# Tuning a nanobody against an ABM domain, mutation by mutation

The target is an ABM domain-containing protein from Pseudomonadota. The site takes in a helical stretch, the loop after it and the start of a strand. All structures and outcomes here are computed, and none has been confirmed by experiment.

Target sequence: MAVTEIVRLRPAEGVDEETFLAASEVFEQDYVRHRQGFIRRTLLRGDDGDWAVIVDWATITDAEASMAAFPTDAASAPFKAVLDPATFEMKRYVVERIFEPS

Starting nanobody (VHH): QVQLQESGGGLVQPGGSLRLSCAASGTILSDFGMGWYRQAPGKERELVASISSGRPPKYAESVEGRFTISRDNVKNTLYLQMNSLKPEDTAMYYCRDFFRNSWGQGTQVTVSS

Predicted structure:
């Protein structure tokens, strides 16, 4: 079953948008895109310094494996350095339906 | 699932000290980040100290200079050294793994004469 993770987070104090975006892009290139079952990652900028990330996975096992490796994998270090860890929240959802334009 | 167990709370007089411990099991302490929170009766839970890899520890203004967060990776334990305790520090104290959003059960700190 495909799953979607929705992450909310904020940049660390003193980190500007350009630095945060660059680190997120490196993280996608070096870690996320190499993970088994990775489908798509969407980085969303909200108002007032909030950000969200949507990550689509082929299976819950793939998502769980990525989650388990993230805290200690060296490729995640640049992104971990630019976010405020206390603001990190993630929820995982089973994908029930996807609707596409005709 | 990470299991977190706080200990070291108790009754202490103003000006006293306590050291809280948070022992982790089921995984190692997260390099992503760990924190200590407290909740006084009738108040919202607040972050008092946090630690993460590659960054200096952070403290709430109300405890800066008096509290020190640290970790011992060999013992897989997070600490909060609380010095110069005041009655307003009275609260239930919780440790949290930020990445997993895992909480301990809490340990009570009571500062009273």
């Amino acid at each position: 079953m495909a799953v979607t993770e929705i992450v909310r987070l904020r940049p660390a104090e003193g980190v500007d948008e350009e630095t945060f975006l660059a680190a997120s892009e490196v993280f996608e290139q070096d870690y996320v895109r190499h993970r088994q079952g990775f489908i798509r990652r969407t980085l969303l900028r909200g108002d007032d310094g909030d950000w969200a990330v949507i990550v689509d996975w082929a299976t819950i096992t793939d998502a769980e494996a990525s989650m388990a490796a993230f805290p200690t994998d060296a490729a995640s270090a640049p992104f971990k350095a630019v976010l405020d860890p206390a603001t990190f929240e993630m929820k995982r959802y089973v994908v029930e339906r996807i609707f596409e334009p005709s | 699932q990470v299991q977190l167990q706080e200990s070291g709370g108790g009754l202490v007089q103003p000006g006293g000290s306590l050291r809280l411990s948070c022992a982790a099991s089921g995984t190692i302490l997260s390099d992503f980040g760990m924190g200590w929170y407290r909740q006084a009766p009738g108040k919202e839970r607040e972050l008092v100290a946090s630690i993460s890899s590659g960054r200096p520890p952070k403290y709430a203004e109300s405890v800066e200079g008096r509290f020190t967060i640290s970790r011992d990776n060999v013992k897989n334990t997070l600490y909060l050294q609380m010095n110069s305790l005041k009655p307003e520090d009275t609260a239930m104290y919780y440790c949290r793994d930020f990445f997993r959003n895992s909480w301990g059960q809490g340990t009570q700190v009571t500062v009273s004469s």

Numbering is sequential along each chain. Mutations are always in the binder, and each variant is compared with the parent sequence, meaning the best design so far.

## 1. S30->G and F98->L

S30 in CDR1 grazes target P71, while F98 in CDR3 rests on target P85 and A86. The calculation strongly disfavors this pair.

No reliable pose emerges. Leucine lacks a flat ring to lay against proline, and glycine may loosen CDR1, but either mutation could be responsible.

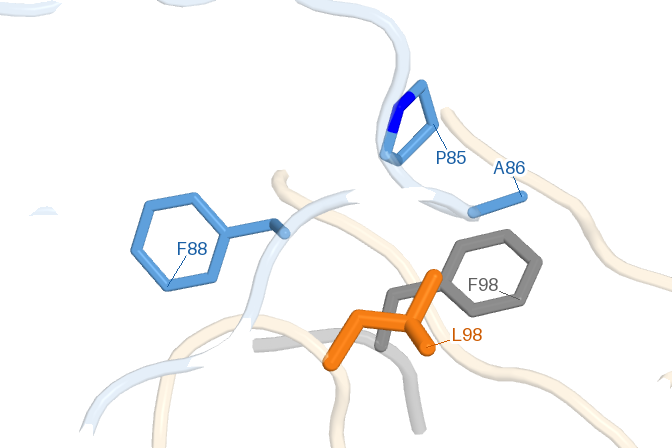
F98->L near target P85, A86 and F88, with the old side chain gray, the new one orange and target residues blue. The close-ups each come from a single predicted structure, whose polar contacts are dashed; the description keeps to bonds found in a majority of the models.

## 2. F98->I and F99->L

Next to F98 and its contact with target P85 and A86, binder F99 lies against target M67, F70, P71 and F88. Predicted affinity is far lower with both rings replaced.

The binder's placement becomes uncertain. Both new residues are hydrophobic, so greasiness alone seems insufficient, and ring shape may matter.

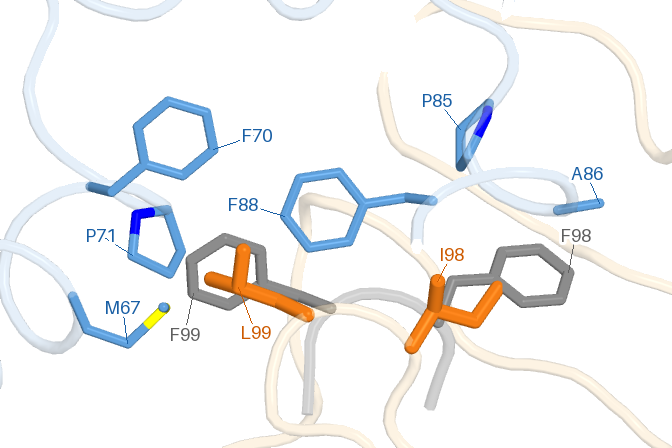
F99->L and F98->I with target M67, F70, P71, P85, A86 and F88.

## 3. N101->Q

N101 in CDR3 has no consistent contact with the target. This variant is predicted to bind better and becomes the parent sequence.

Q101 packs against target F88, E89 and M90 and hydrogen bonds to the M90 backbone. The extra methylene probably brings the amide within reach of the strand. Binder R55 also gains a hydrogen bond to the backbone of target E13.

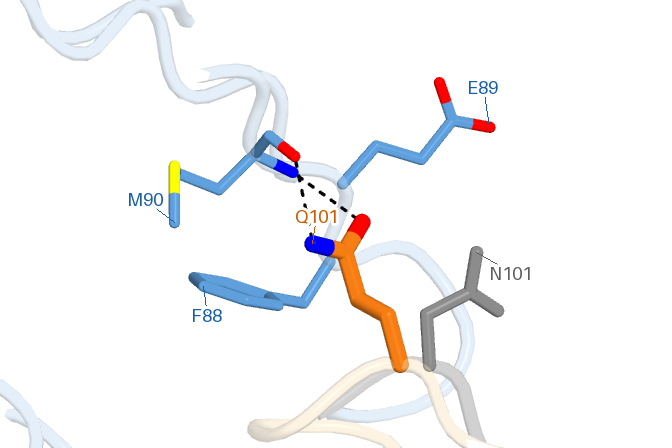
N101->Q beside target F88, E89 and M90.

## 4. F98->N and F99->V

F98 covers target P85 and A86, and F99 covers the patch around target F70 and F88. Swapping them for asparagine and valine is computed to be very unfavorable.

The complex cannot be modelled with confidence. A small polar residue and a short branched one would presumably leave much of this nonpolar surface uncovered.

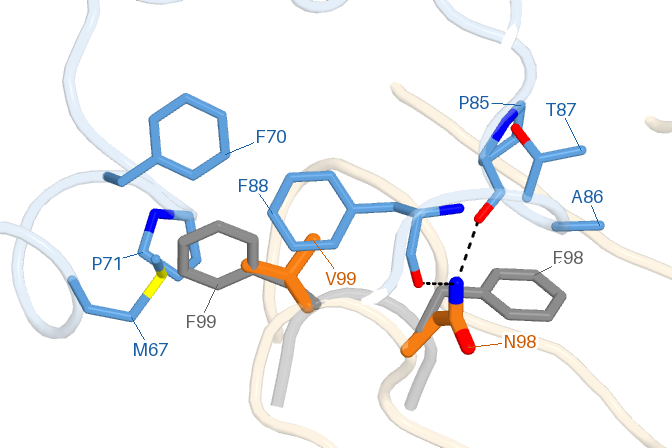
F99->V and F98->N near target M67, F70, P71, P85, A86 and F88.

## 5. G33->L and Q101->W

G33 in CDR1 sits at the edge of target P85, and Q101 holds the target strand from F88 to M90. The variant is predicted to bind much more weakly.

There is no dependable pose to inspect. Both mutations add considerable bulk and the glutamine amide is gone, so crowding and a lost hydrogen bond are both plausible.

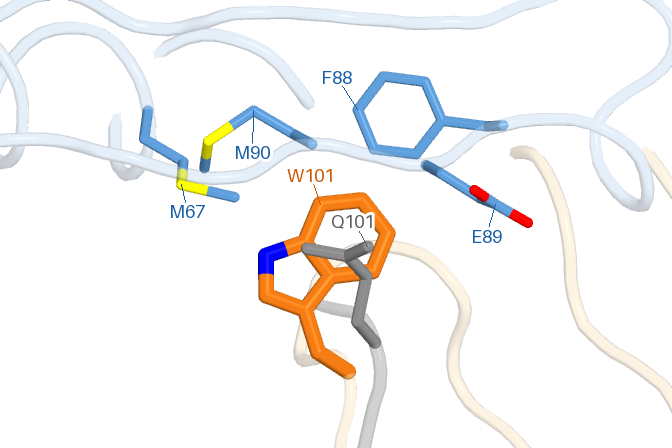
Q101->W laid onto the earlier design's pose, with target M67, F88, E89 and M90.

## 6. R55->L and F99->Y

R55 in CDR2 touches target A12 and bonds to the E13 backbone, while F99 contacts target M67, F70, P71 and F88. Predicted affinity is essentially unchanged, and the parent sequence stays.

Y99 keeps the ring's contacts and adds a hydrogen bond to the M67 backbone. L55 loses the arginine's contacts and only skims target A81, L83 and P85. A gain and a loss may cancel, or neither may matter much.

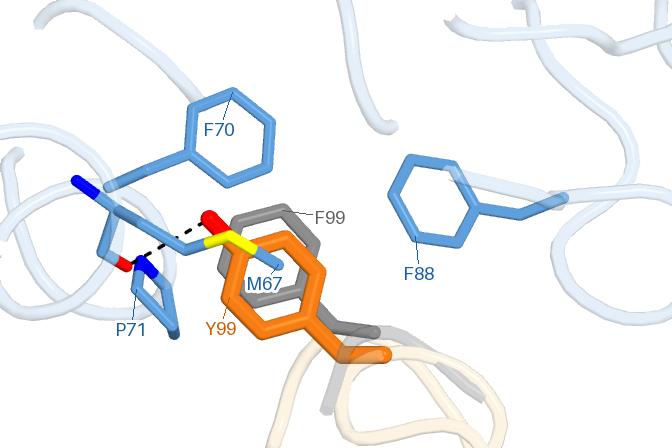
F99->Y among target M67, F70, P71 and F88.

## 7. F32->W

F32 in CDR1 nestles among target F70, K80, L83, P85 and F88. Tryptophan here is disfavored by the calculation.

W32 bonds to the K80 backbone but loses F70. Binder R55 also leaves target A12 and E13 for the backbones of K80 and L83. The larger ring may fit less well, and the new hydrogen bonds apparently do not compensate.

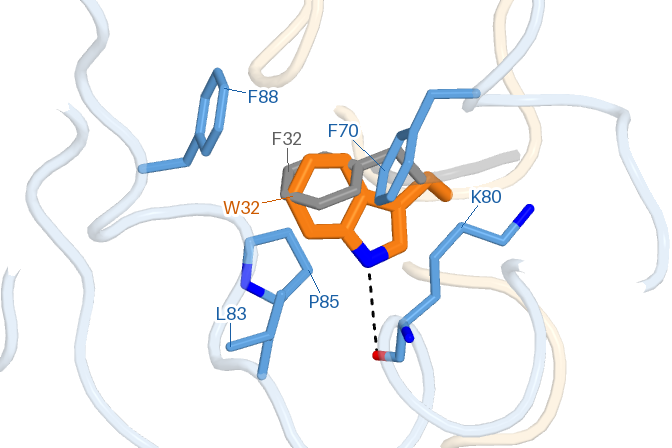
F32->W with target F70, K80, L83, P85 and F88.

## 8. F32->Y

This mutation adds only a hydroxyl to the ring lying between target F70, K80, L83, P85 and F88. The variant is predicted to bind worse.

Y32 touches the same residues, so the contacts do not explain the drop. Tyrosine and tryptophan both bring extra size and a polar group, which this mostly nonpolar spot may tolerate poorly.

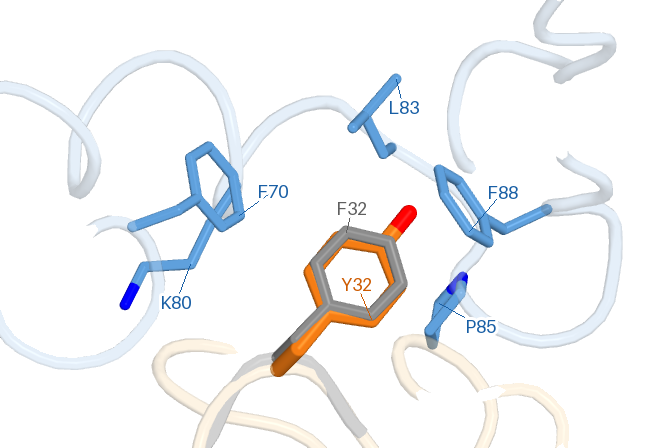
F32->Y with target F70, K80, L83, P85 and F88.

## 9. D31->M

D31 in CDR1 makes light contact with target P71 and K80. With methionine in its place, predicted affinity is lower.

M31 only brushes P71. The likely cost is the loss of a negative charge near the lysine, with no real packing gained in return.

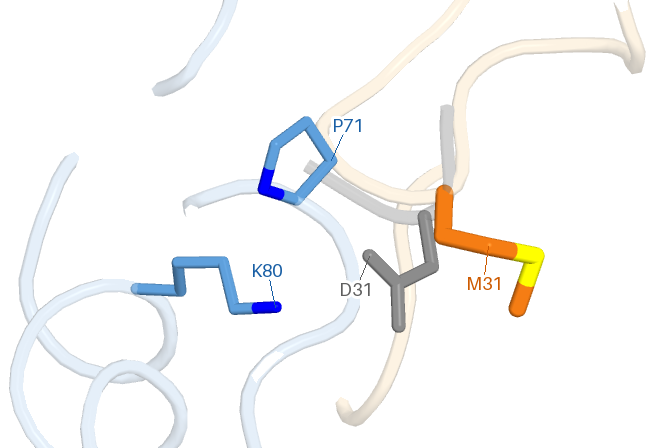
D31->M near target P71 and K80.

## 10. D31->L and Q101->I

D31 lies near target P71 and K80, and Q101 bonds to the target's M90 backbone. Making both hydrophobic is strongly disfavored by the calculation.

No convincing pose results. The pair removes both the charge near K80 and the amide at the strand, and their shares of the loss cannot be separated.

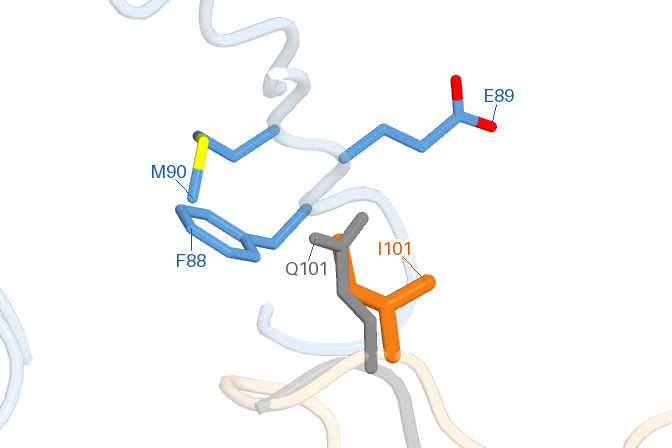
Q101->I laid onto the earlier design's pose, with target F88, E89 and M90.

## 11. R100->I and Q101->M

R100 in CDR3 just reaches target P71, while Q101 lies along target F88, E89 and M90. This variant is predicted to bind far worse.

I100 has no lasting contact, and binder R55 moves from target A12 and E13 to K80, L83 and P85. M101 keeps the glutamine's packing but not its hydrogen bond. That hints that packing alone is inadequate at 101, although I100 may contribute to the loss.

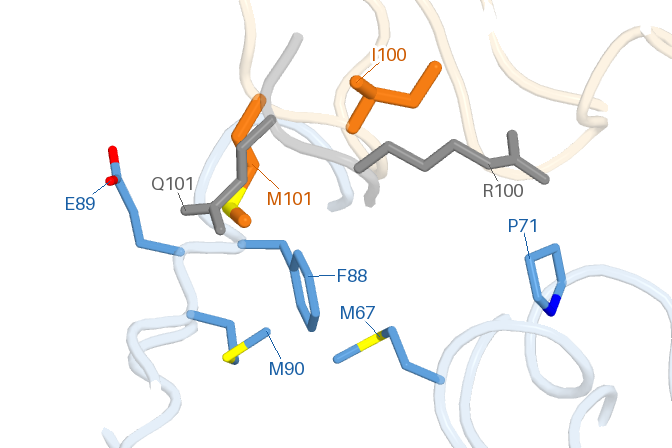
Q101->M and R100->I with target M67, P71, F88, E89 and M90.

## 12. S52->N and F98->Y

S52 in CDR2 makes glancing contact with target P85, which F98 covers along with A86. The combination is computed to be unfavorable.

Y98 keeps those contacts, and N52 now packs against P85. Binder I28 gains target T72, D31 and R100 engage target P71, and F32 loses target K80. The interface looks richer, so the contacts give no clear reason for the result.

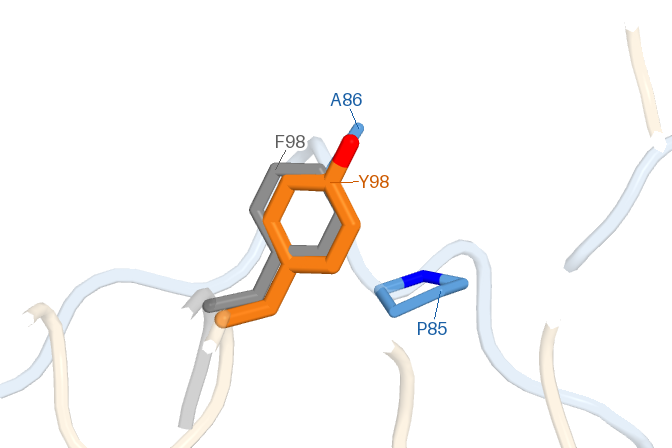
F98->Y over target P85 and A86.

## 13. F98->W and F99->W

Both CDR3 phenylalanines grow here, F98 over target P85 and A86, and F99 over target M67, F70, P71 and F88. Predicted affinity is much lower.

The tryptophans keep these contacts, and W99 adds a hydrogen bond to the M67 backbone. Nothing in the contacts accounts for the drop, though neighboring bulky rings could strain the loop.

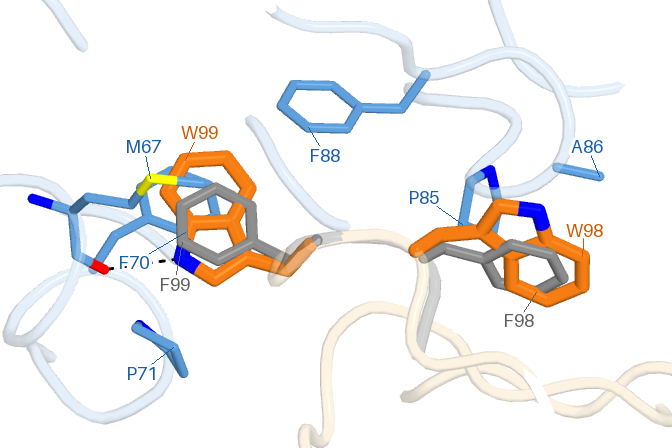
F99->W and F98->W with target M67, F70, P71, P85, A86 and F88.

## 14. Q101->R

Q101 contacts target F88, E89 and M90, with a hydrogen bond to the M90 backbone. The arginine variant is predicted to bind more weakly.

R101 still touches E89 and M90 but loses F88 and the hydrogen bond. It forms no salt bridge with E89 either, so the charge seems a poor trade for a well-placed amide.

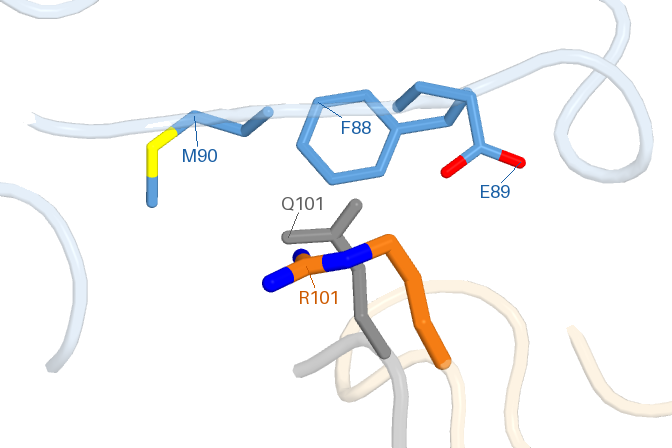
Q101->R beside target F88, E89 and M90.

## 15. F99->W and R100->Y

F99 sits on target M67, F70, P71 and F88, while R100 only grazes target P71. This pair is favored by the calculation and is carried forward into the parent sequence.

W99 keeps the packing and bonds to the M67 backbone, and Y100 lightly touches target M67, A68 and P71. Either could supply the gain. W99 made the same contacts in variant 13, which suggests that the trouble there was W98 or the pairing of tryptophans.

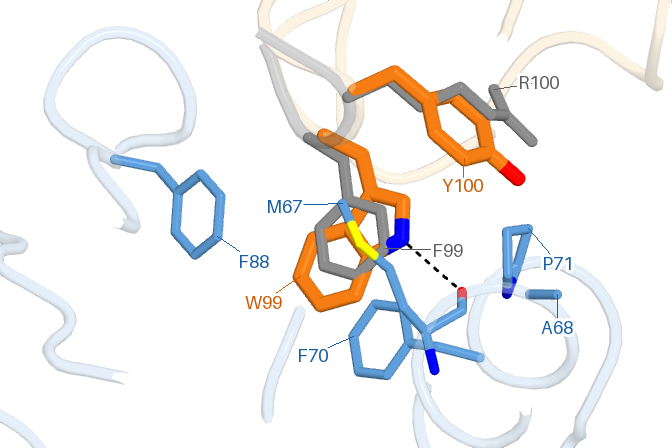
F99->W and R100->Y with target M67, A68, F70, P71 and F88.

## 16. G33->A and S52->A

Binder G33 and S52 both lie at the fringe of target P85. With alanine at each, the variant is predicted to bind more tightly and becomes the parent sequence.

A33 packs against P85, while A52 remains in light contact. Binder R55 also settles on P85, L29 gains target P71 and T72, and F32 gives up target F70, K80 and L83. A methyl at 33 may fill a gap too small for leucine, but the interface rearranges and neither alanine is tested alone.

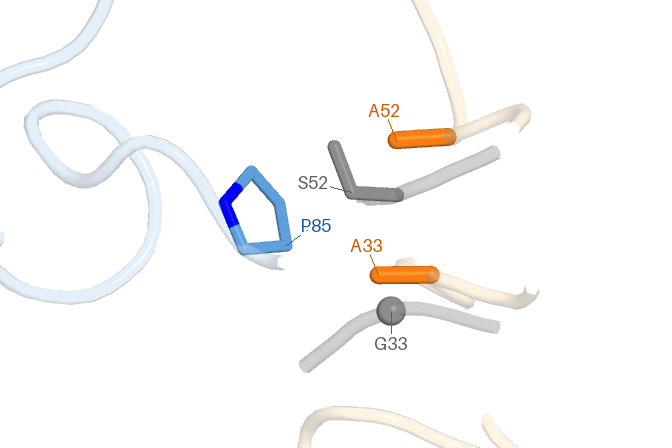
G33->A and S52->A next to target P85.

## 17. Y100->E and Q101->V

In this parent sequence, Y100 rests on target P71, and Q101 packs against target F88 and bonds to the F88 and M90 backbones. The double mutation is computed to be highly unfavorable.

E100 still touches P71 and V101 still touches F88, but the strand hydrogen bonds vanish, as does a salt bridge between binder K58 and target D84. These polar losses are a likely cause, though the new charge at 100 may also count.

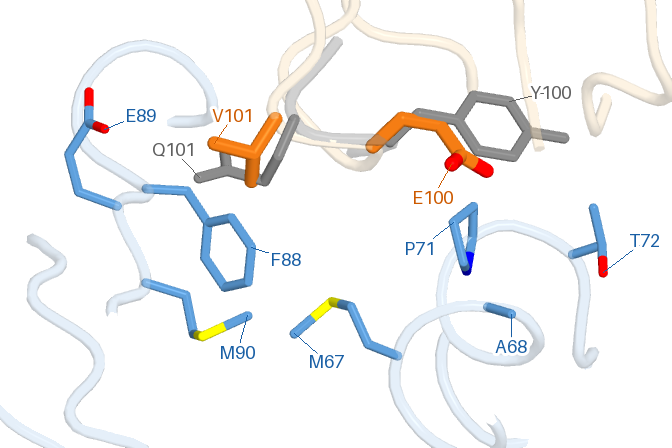
Q101->V and Y100->E with target M67, P71, F88, E89 and M90.

## 18. Q101->N

This reversion shortens the side chain that bonds to the target's F88 and M90 backbones. It is predicted to bind much worse.

N101 holds no stable contact. The amide is the same and nothing else is mutated, so reach is very probably what matters.

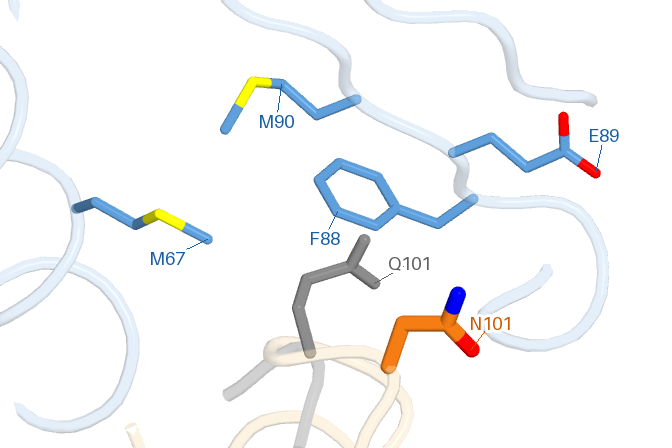
Q101->N near target M67, F88, E89 and M90.

## What this target wants from a binder

The best design is variant 16, which carries G33->A, S52->A, F99->W, R100->Y and N101->Q. Its interface is modelled with confidence, and its predicted affinity is far higher than that of the starting design.

Final sequence: QVQLQESGGGLVQPGGSLRLSCAASGTILSDFAMGWYRQAPGKERELVASIASGRPPKYAESVEGRFTISRDNVKNTLYLQMNSLKPEDTAMYYCRDFWYQSWGQGTQVTVSS

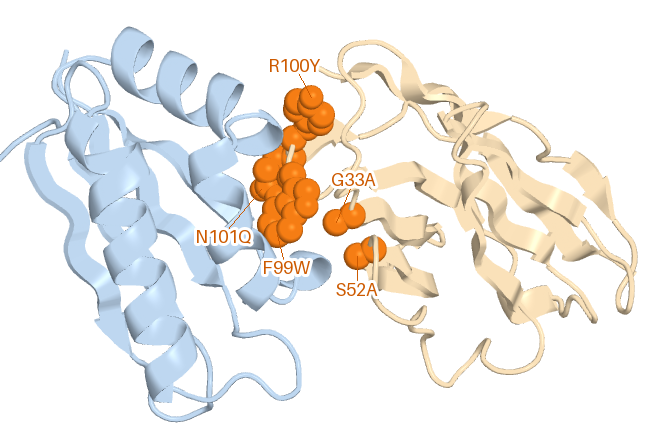
The final complex, with the target pale blue, the binder pale orange and side chains that differ from the start as orange spheres.

The clearest preference in the predictions is glutamine at binder position 101, long enough to bond to the target backbone at F88 and M90. Asparagine and arginine are each disfavored, as is every pair that puts a hydrophobic residue there.

The predictions also favor aromatic cover for the nonpolar patch. F98 lies on target P85 and A86, and W99 ends up against target K80, L83, P85 and F88, where binder F32 began. Binder Y100 and L29 rest on target P71. Small alanines at binder positions 33 and 52 are favored together beside target P85.

Around the rim, binder D31 and K58 form modelled salt bridges with target K80 and D84. Binder R55 bonds to the target's K80 and L83 backbones, though it may be less critical.

The calculations argue against giving up the rings at 98 and 99, making both tryptophan, enlarging F32, or trading D31 for a hydrophobic residue. Every variant that changes F98 is disfavored, although always alongside a second mutation.